Q: The target is a DUF600 family protein from Alphaproteobacteria: MTFDKVRADALIVEIGRMIAADPSYVSRDWIGAALVIEVAPRRRMYGFVYLADGDWEAETPGDFEIIEKAETLSDIMAVEDKRWTRCLVQLTQPGPELKIQFDYGSEDWNVSPSNHVEMVDKLRP

The starting nanobody, numbered sequentially along its chain, is: QVQLVESGGALVQPGGSLRLSCAASGFPLRLATARWYRQAPGKEREWVAGMFASDGATSYEDSVKGRFTISRDDARNTVYLQMNSLKPEDTAVYYCNVVNLFSYWGQGTQVTVSS

The predicted pose of the binder on its target:
């Protein structure tokens, strides 16, 4: 059982482009970015931008279409009963270069105020 | 529990001014990036202005530069959008958006610019 890889790859590229083009990202001189996109059970995002001076800040796109495309991507990639509900998108300047990872339930990408700084380092591209 | 409540939307004539407010509860706004978005009927929601958490730097969409100002009152935990020289094309529902660990949205406030 396989999925439509051509369509999936196209969506992945589009998601990366939409993140990099978001006004909050464009107006910041970032060298790296990490975004966790949750499509279920809640539709939400959290992420960070990494600055050239070694600093970072919490940042997410304002465009909900990114989550909708991630939902479509999860649907496309679903094979039988296996479906991911979270993905990690990482961008590295220049380019930017894009990496994506999918959580089928075994990744520890939960964030809270108590582990916030640890997650900044863990998710750094 | 994070909540954002926008207010200040009204009917105004072209050339008029309004100040929108977004009162936050559940976390300190000084620790978050604040943004304003707007959505006109039949159009996609668009970014209008932002204020970054890390250094308080502001940025604006080209069509509102020089007319709109985003600001924050930490004592009242409220972010504002001062809108001057309003035009009919500024008519929209305005949404407050705040980013700390996650992204949060208000329900919106209607601004109508019409003679």

A: All structures and binding effects here are computed predictions, not experimental measurements.

Q: Does the nanobody's N100L variant gain or lose predicted affinity for the target?

A: It gains predicted affinity and becomes the current lead. Either side chain at this CDR3 position only grazes target A58, so direct contact hardly explains the gain. Elsewhere, binder R35 picks up packing against target S24.

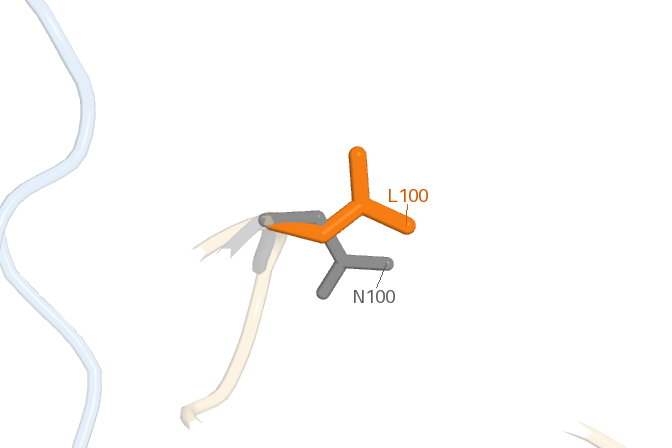
N100L, with the old side chain gray and the new one orange; target residues, blue in these close-ups, are too distant to appear. The close-ups each come from a single predicted structure, whose polar contacts are dashed; the text follows the consensus of the predictions, so the two can differ.

Q: What's the likely effect of F52E+L101Q?

A: Likely a large loss in predicted binding, with no reliable pose. Binder F52 in CDR2 rests against target S27, R28 and E57, and binder L101 in CDR3 against target S112, P113 and H116. Glutamate might repel target E57 and glutamine might weaken the nonpolar packing, but their effects cannot be separated.

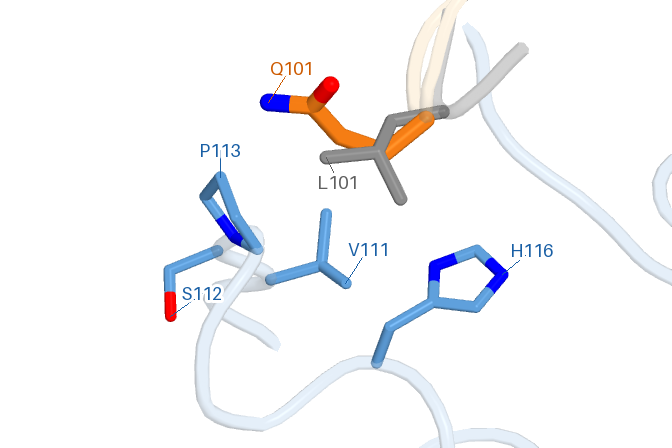
L101Q with target V111, S112, P113 and H116.

Q: Is S54L predicted to bind more tightly than the current lead?

A: No, far less tightly in the prediction, and its placement is uncertain. Binder S54 in CDR2 hydrogen-bonds to target R28 and E57. Leucine lacks the hydroxyl, a loss this version of the loop apparently cannot absorb.

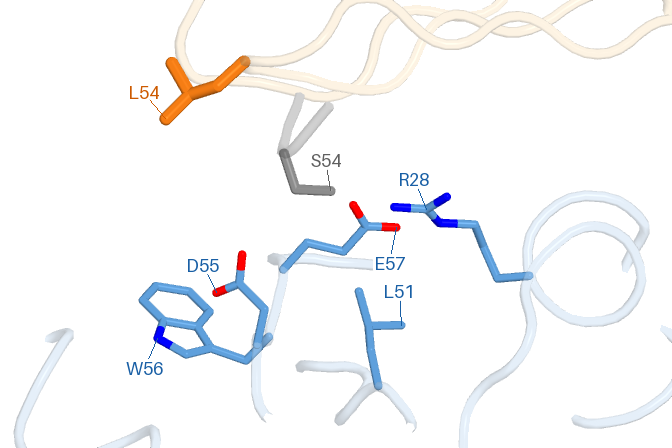
S54L, overlaid on the earlier design's pose, with target R28, L51, D55, W56 and E57.

Q: Would A53S be expected to bind more weakly or more strongly?

A: Probably neither; predicted binding is roughly equal, so the lead stays. Binder A53 in CDR2 only brushes target E57, and serine finds no lasting partner.

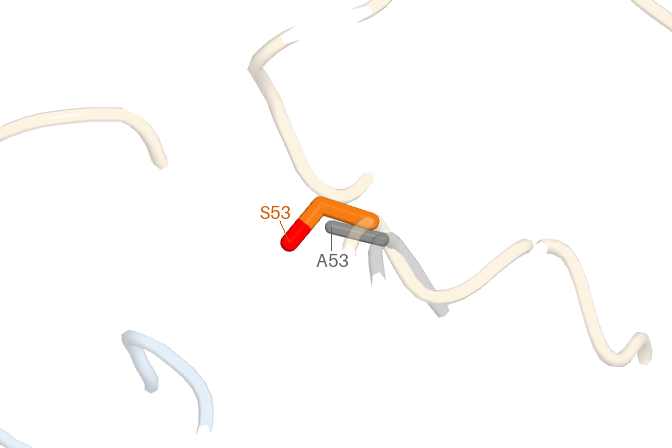
A53S, with no target residue near enough to show.

Q: Is S54V+S103N predicted to bind less or more avidly?

A: Much less avidly, by prediction, with no dependable pose. Valine cannot make binder S54's hydrogen bonds to target R28 and E57. Binder S103 in CDR3 only skims target M45 and T60, but the larger asparagine could share the blame.

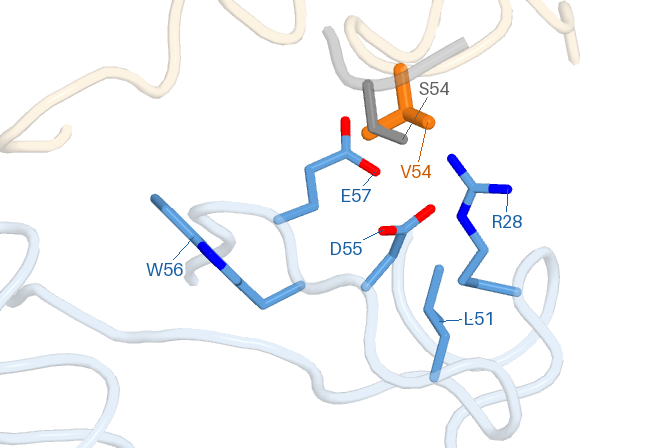
S54V with target R28, L51, D55, W56 and E57.

Q: Does D55N gain or lose computed affinity?

A: It loses predicted affinity. Binder D55 in CDR2 forms a salt bridge with target R28, whereas the similarly shaped but neutral asparagine holds no steady contact. Binder S54 also loses its hydrogen bond to that arginine, suggesting the charge helps organize this patch.

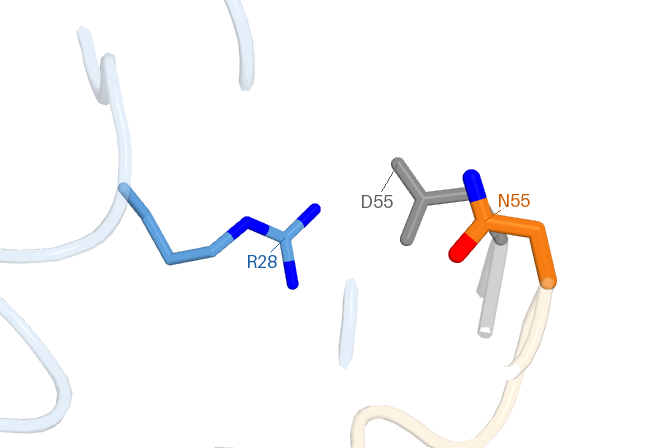
D55N with target R28.

Q: What's the likely effect of D55G?

A: Likely a large drop in modelled binding, and no convincing pose emerges. Glycine removes the salt bridge to target R28 and may also loosen the loop.

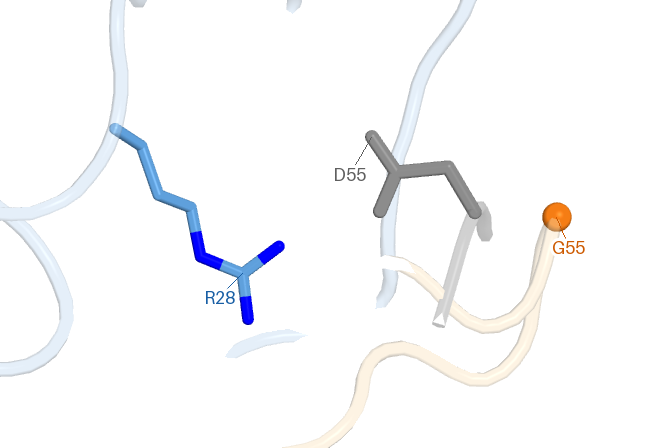
D55G with target R28.

Q: Is L100E+L101Q expected to bind more tightly than the current lead?

A: No, it is predicted to bind far less tightly, with its position unresolved. Binder L100 has little contact beyond grazing target A58, while binder L101 lies against target S112, P113 and H116. Both failing pairs with L101Q cast suspicion on glutamine, though neither isolates it.

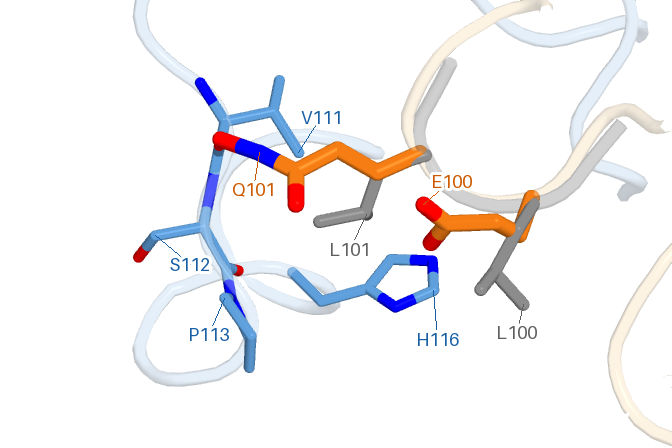
L100E+L101Q with target V111, S112, P113 and H116.

Q: Would S59D+V99N be predicted to bind more weakly or more strongly?

A: Much more weakly, as computed, and without a trustworthy pose. Binder S59 in CDR2 is at the fringe, near target S27, while binder V99 in CDR3 packs against target A58 and E59. Asparagine may suit that packing poorly, or the added negative charge may hurt.

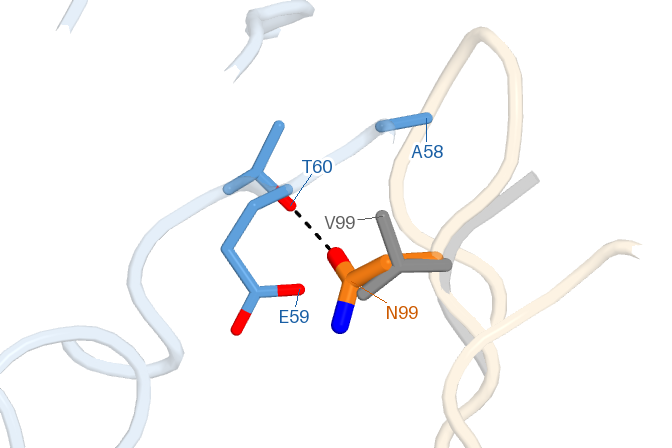
V99N with target A58, E59 and T60.

Q: Is S54A expected to bind less or more avidly?

A: Far less avidly, as modelled, with no settled pose. Alanine adds no bulk and simply removes the hydroxyl. That suggests this lead depends on the hydrogen bonds to target R28 and E57.

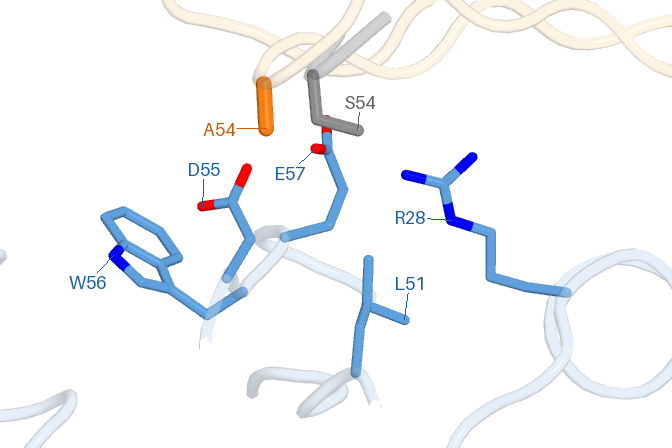
S54A with target R28, L51, D55, W56 and E57.

Q: Does F52H gain or lose modelled affinity?

A: It gains predicted affinity and becomes the current lead, keeping N100L. Phenylalanine only packs against target S27, R28 and E57. Histidine still packs against target R28 and E57 and adds hydrogen bonds to target S27 and E57. A ring with polar nitrogens seems better matched to this polar patch.

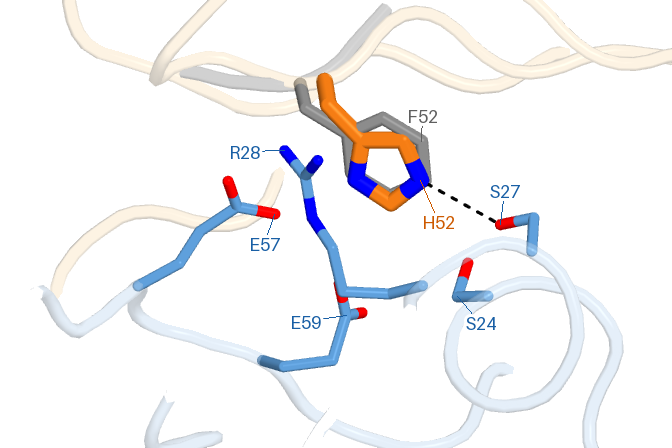
F52H with target S24, S27, R28, E57 and E59.

Q: What's the likely effect of S103Y?

A: Likely a steep loss in computed binding, with no reliable placement. Binder S103 makes only glancing contact with target M45 and T60, so lost contacts explain little. Tyrosine may be too bulky here.

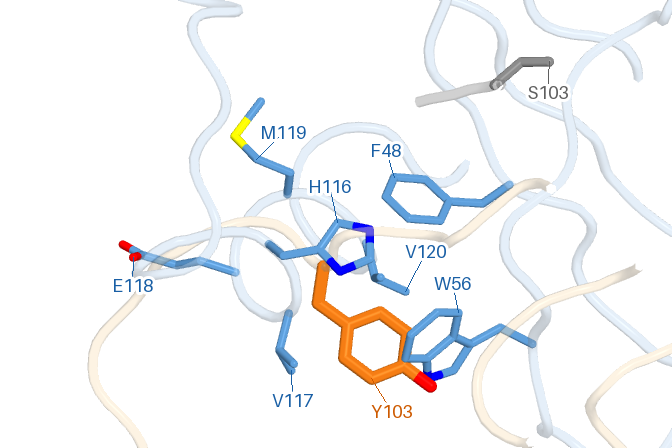
S103Y, overlaid on the earlier design's pose, with target F48, W56, H116 and V117 through V120.

Q: Is D55S predicted to bind more tightly than the current lead?

A: No, far less tightly in the model, and the pose is uncertain. Like asparagine and glycine, serine cannot form the salt bridge to target R28, which points to the negative charge as what matters.

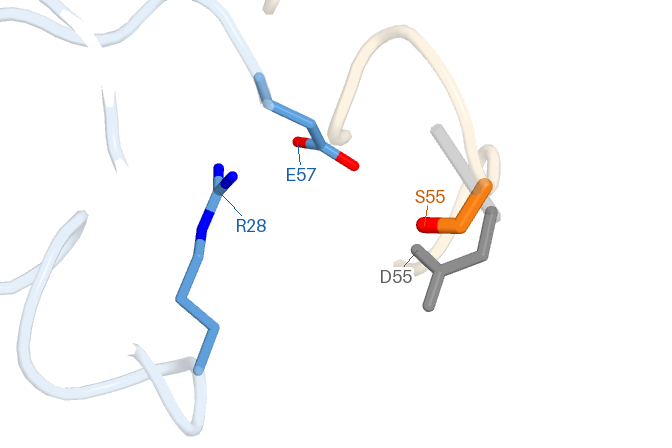
D55S with target R28 and E57.

Q: Would L101I be expected to bind more weakly or more strongly?

A: More strongly, by prediction, so L101I joins the current lead. In the preceding lead, leucine packs against target V111, S112, P113 and H116; isoleucine keeps these except S112. No new partner explains the gain, though the differently branched side chain may fit this largely nonpolar patch better.

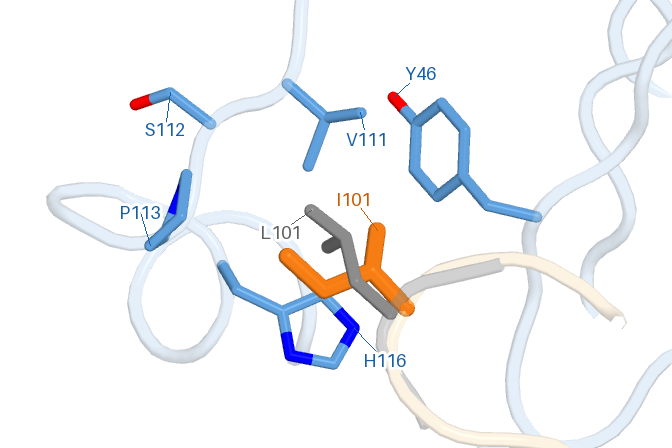
L101I with target Y46, V111, S112, P113 and H116.

Q: Is A53Y+S54H predicted to bind less or more avidly?

A: Much less avidly, by prediction, with no credible pose. Binder A53 sits just within reach of target E57, and binder S54 hydrogen-bonds to target R28 and E57. Adjacent rings may crowd the loop or disturb those bonds, but neither mutation is tested alone.

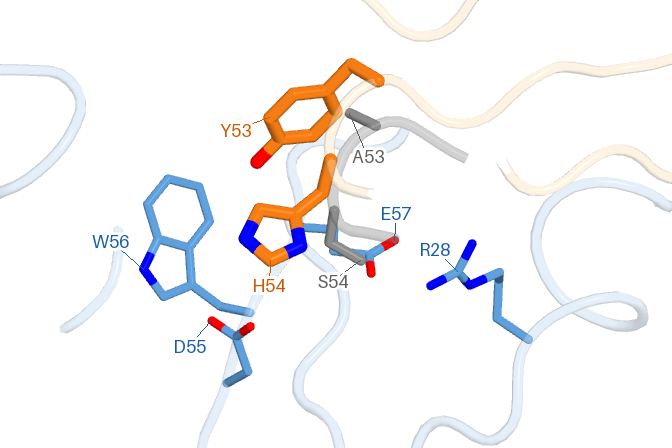
A53Y+S54H with target R28, D55, W56 and E57.

Q: Does S54L+A57S gain or lose computed affinity?

A: It gains predicted affinity, and both mutations enter the current lead. Binder L54 trades serine's hydrogen bonds to target R28 and E57 for packing against target D55 and E57. Binder position 57, in CDR2, only grazes target R28 before and after, and binder V99 loses its packing against target A58.

S54L alone fared badly earlier, so context appears to matter. Perhaps binder H52, now bonding to target E57, makes the hydroxyl dispensable, but A57S and L101I also distinguish this variant from that one.

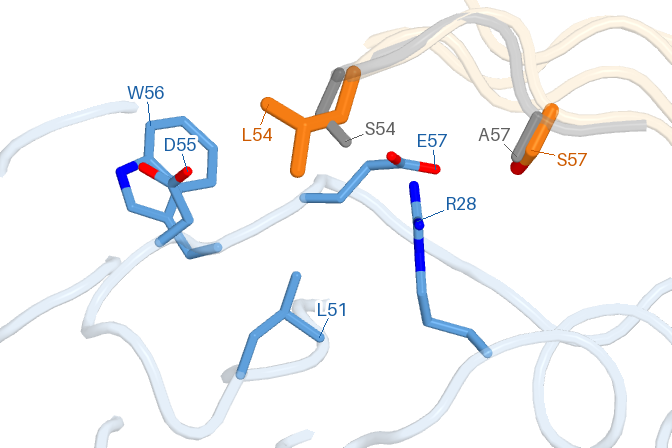
S54L+A57S with target R28, L51, D55, W56 and E57.

Q: What's the likely effect of T33Y?

A: Likely a large loss in predicted binding, with no dependable pose. Binder T33 in CDR1 hydrogen-bonds to target E57. Tyrosine also has a hydroxyl, but its long ring probably overshoots and crowds the site.

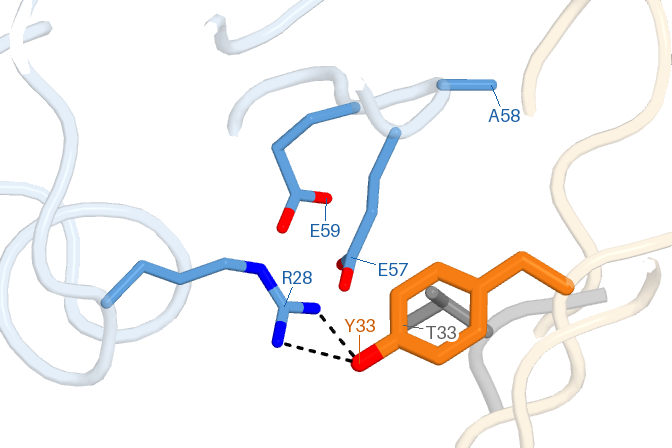
T33Y with target R28, E57, A58 and E59.

Q: Which design comes out best overall?

A: The one carrying F52H+S54L+A57S+N100L+L101I, which has a confidently modelled interface and far better predicted binding than the start: QVQLVESGGALVQPGGSLRLSCAASGFPLRLATARWYRQAPGKEREWVAGMHALDGSTSYEDSVKGRFTISRDDARNTVYLQMNSLKPEDTAVYYCNVVLIFSYWGQGTQVTVSS

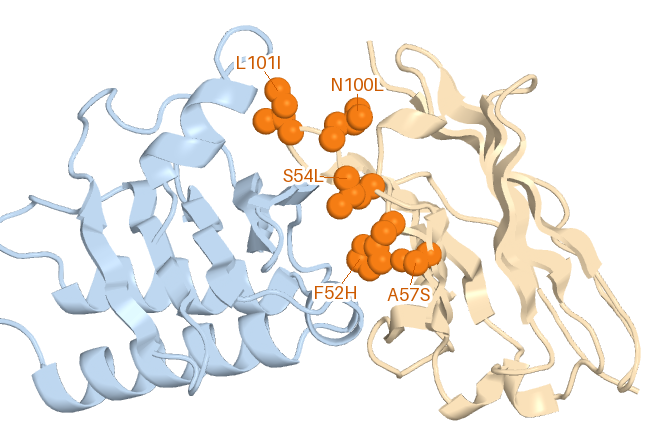
The final complex, with the target pale blue, the binder pale orange and side chains changed from the start as orange spheres.

Q: What does this target want from a binder?

A: Around target S27, R28 and E57, the predictions favor well-placed polar partners: aspartate at binder 55 for the salt bridge, histidine at 52 for packing and hydrogen bonds, and a compact hydrogen-bonding residue such as threonine at 33. Binder 54 does best with serine in the earlier leads, and leucine succeeds only alongside H52, S57 and I101.

In CDR3 they favor hydrophobic side chains: isoleucine at 101 against target V111, P113 and H116, valine at 99 against target E59, and leucine at 100 despite its scant contact.

Other contacts are untested by mutation. Binder F102 packs against target R44, M45, Y46 and V111, and binder R35 forms a salt bridge with target E59 and hydrogen bonds to target S24 and the T60 backbone. In the framework, binder W47 rests on target P23, while Y37, R45 and W105 cover target G62 and F64. Binder E44 remains near the like-charged target E65.

The predictions argue against neutralizing binder D55 or placing tyrosine at 33 or 103. Polar replacements at 99 to 101 and bulky rings at 53 and 54 also look unfavorable, though that evidence comes only from paired mutations.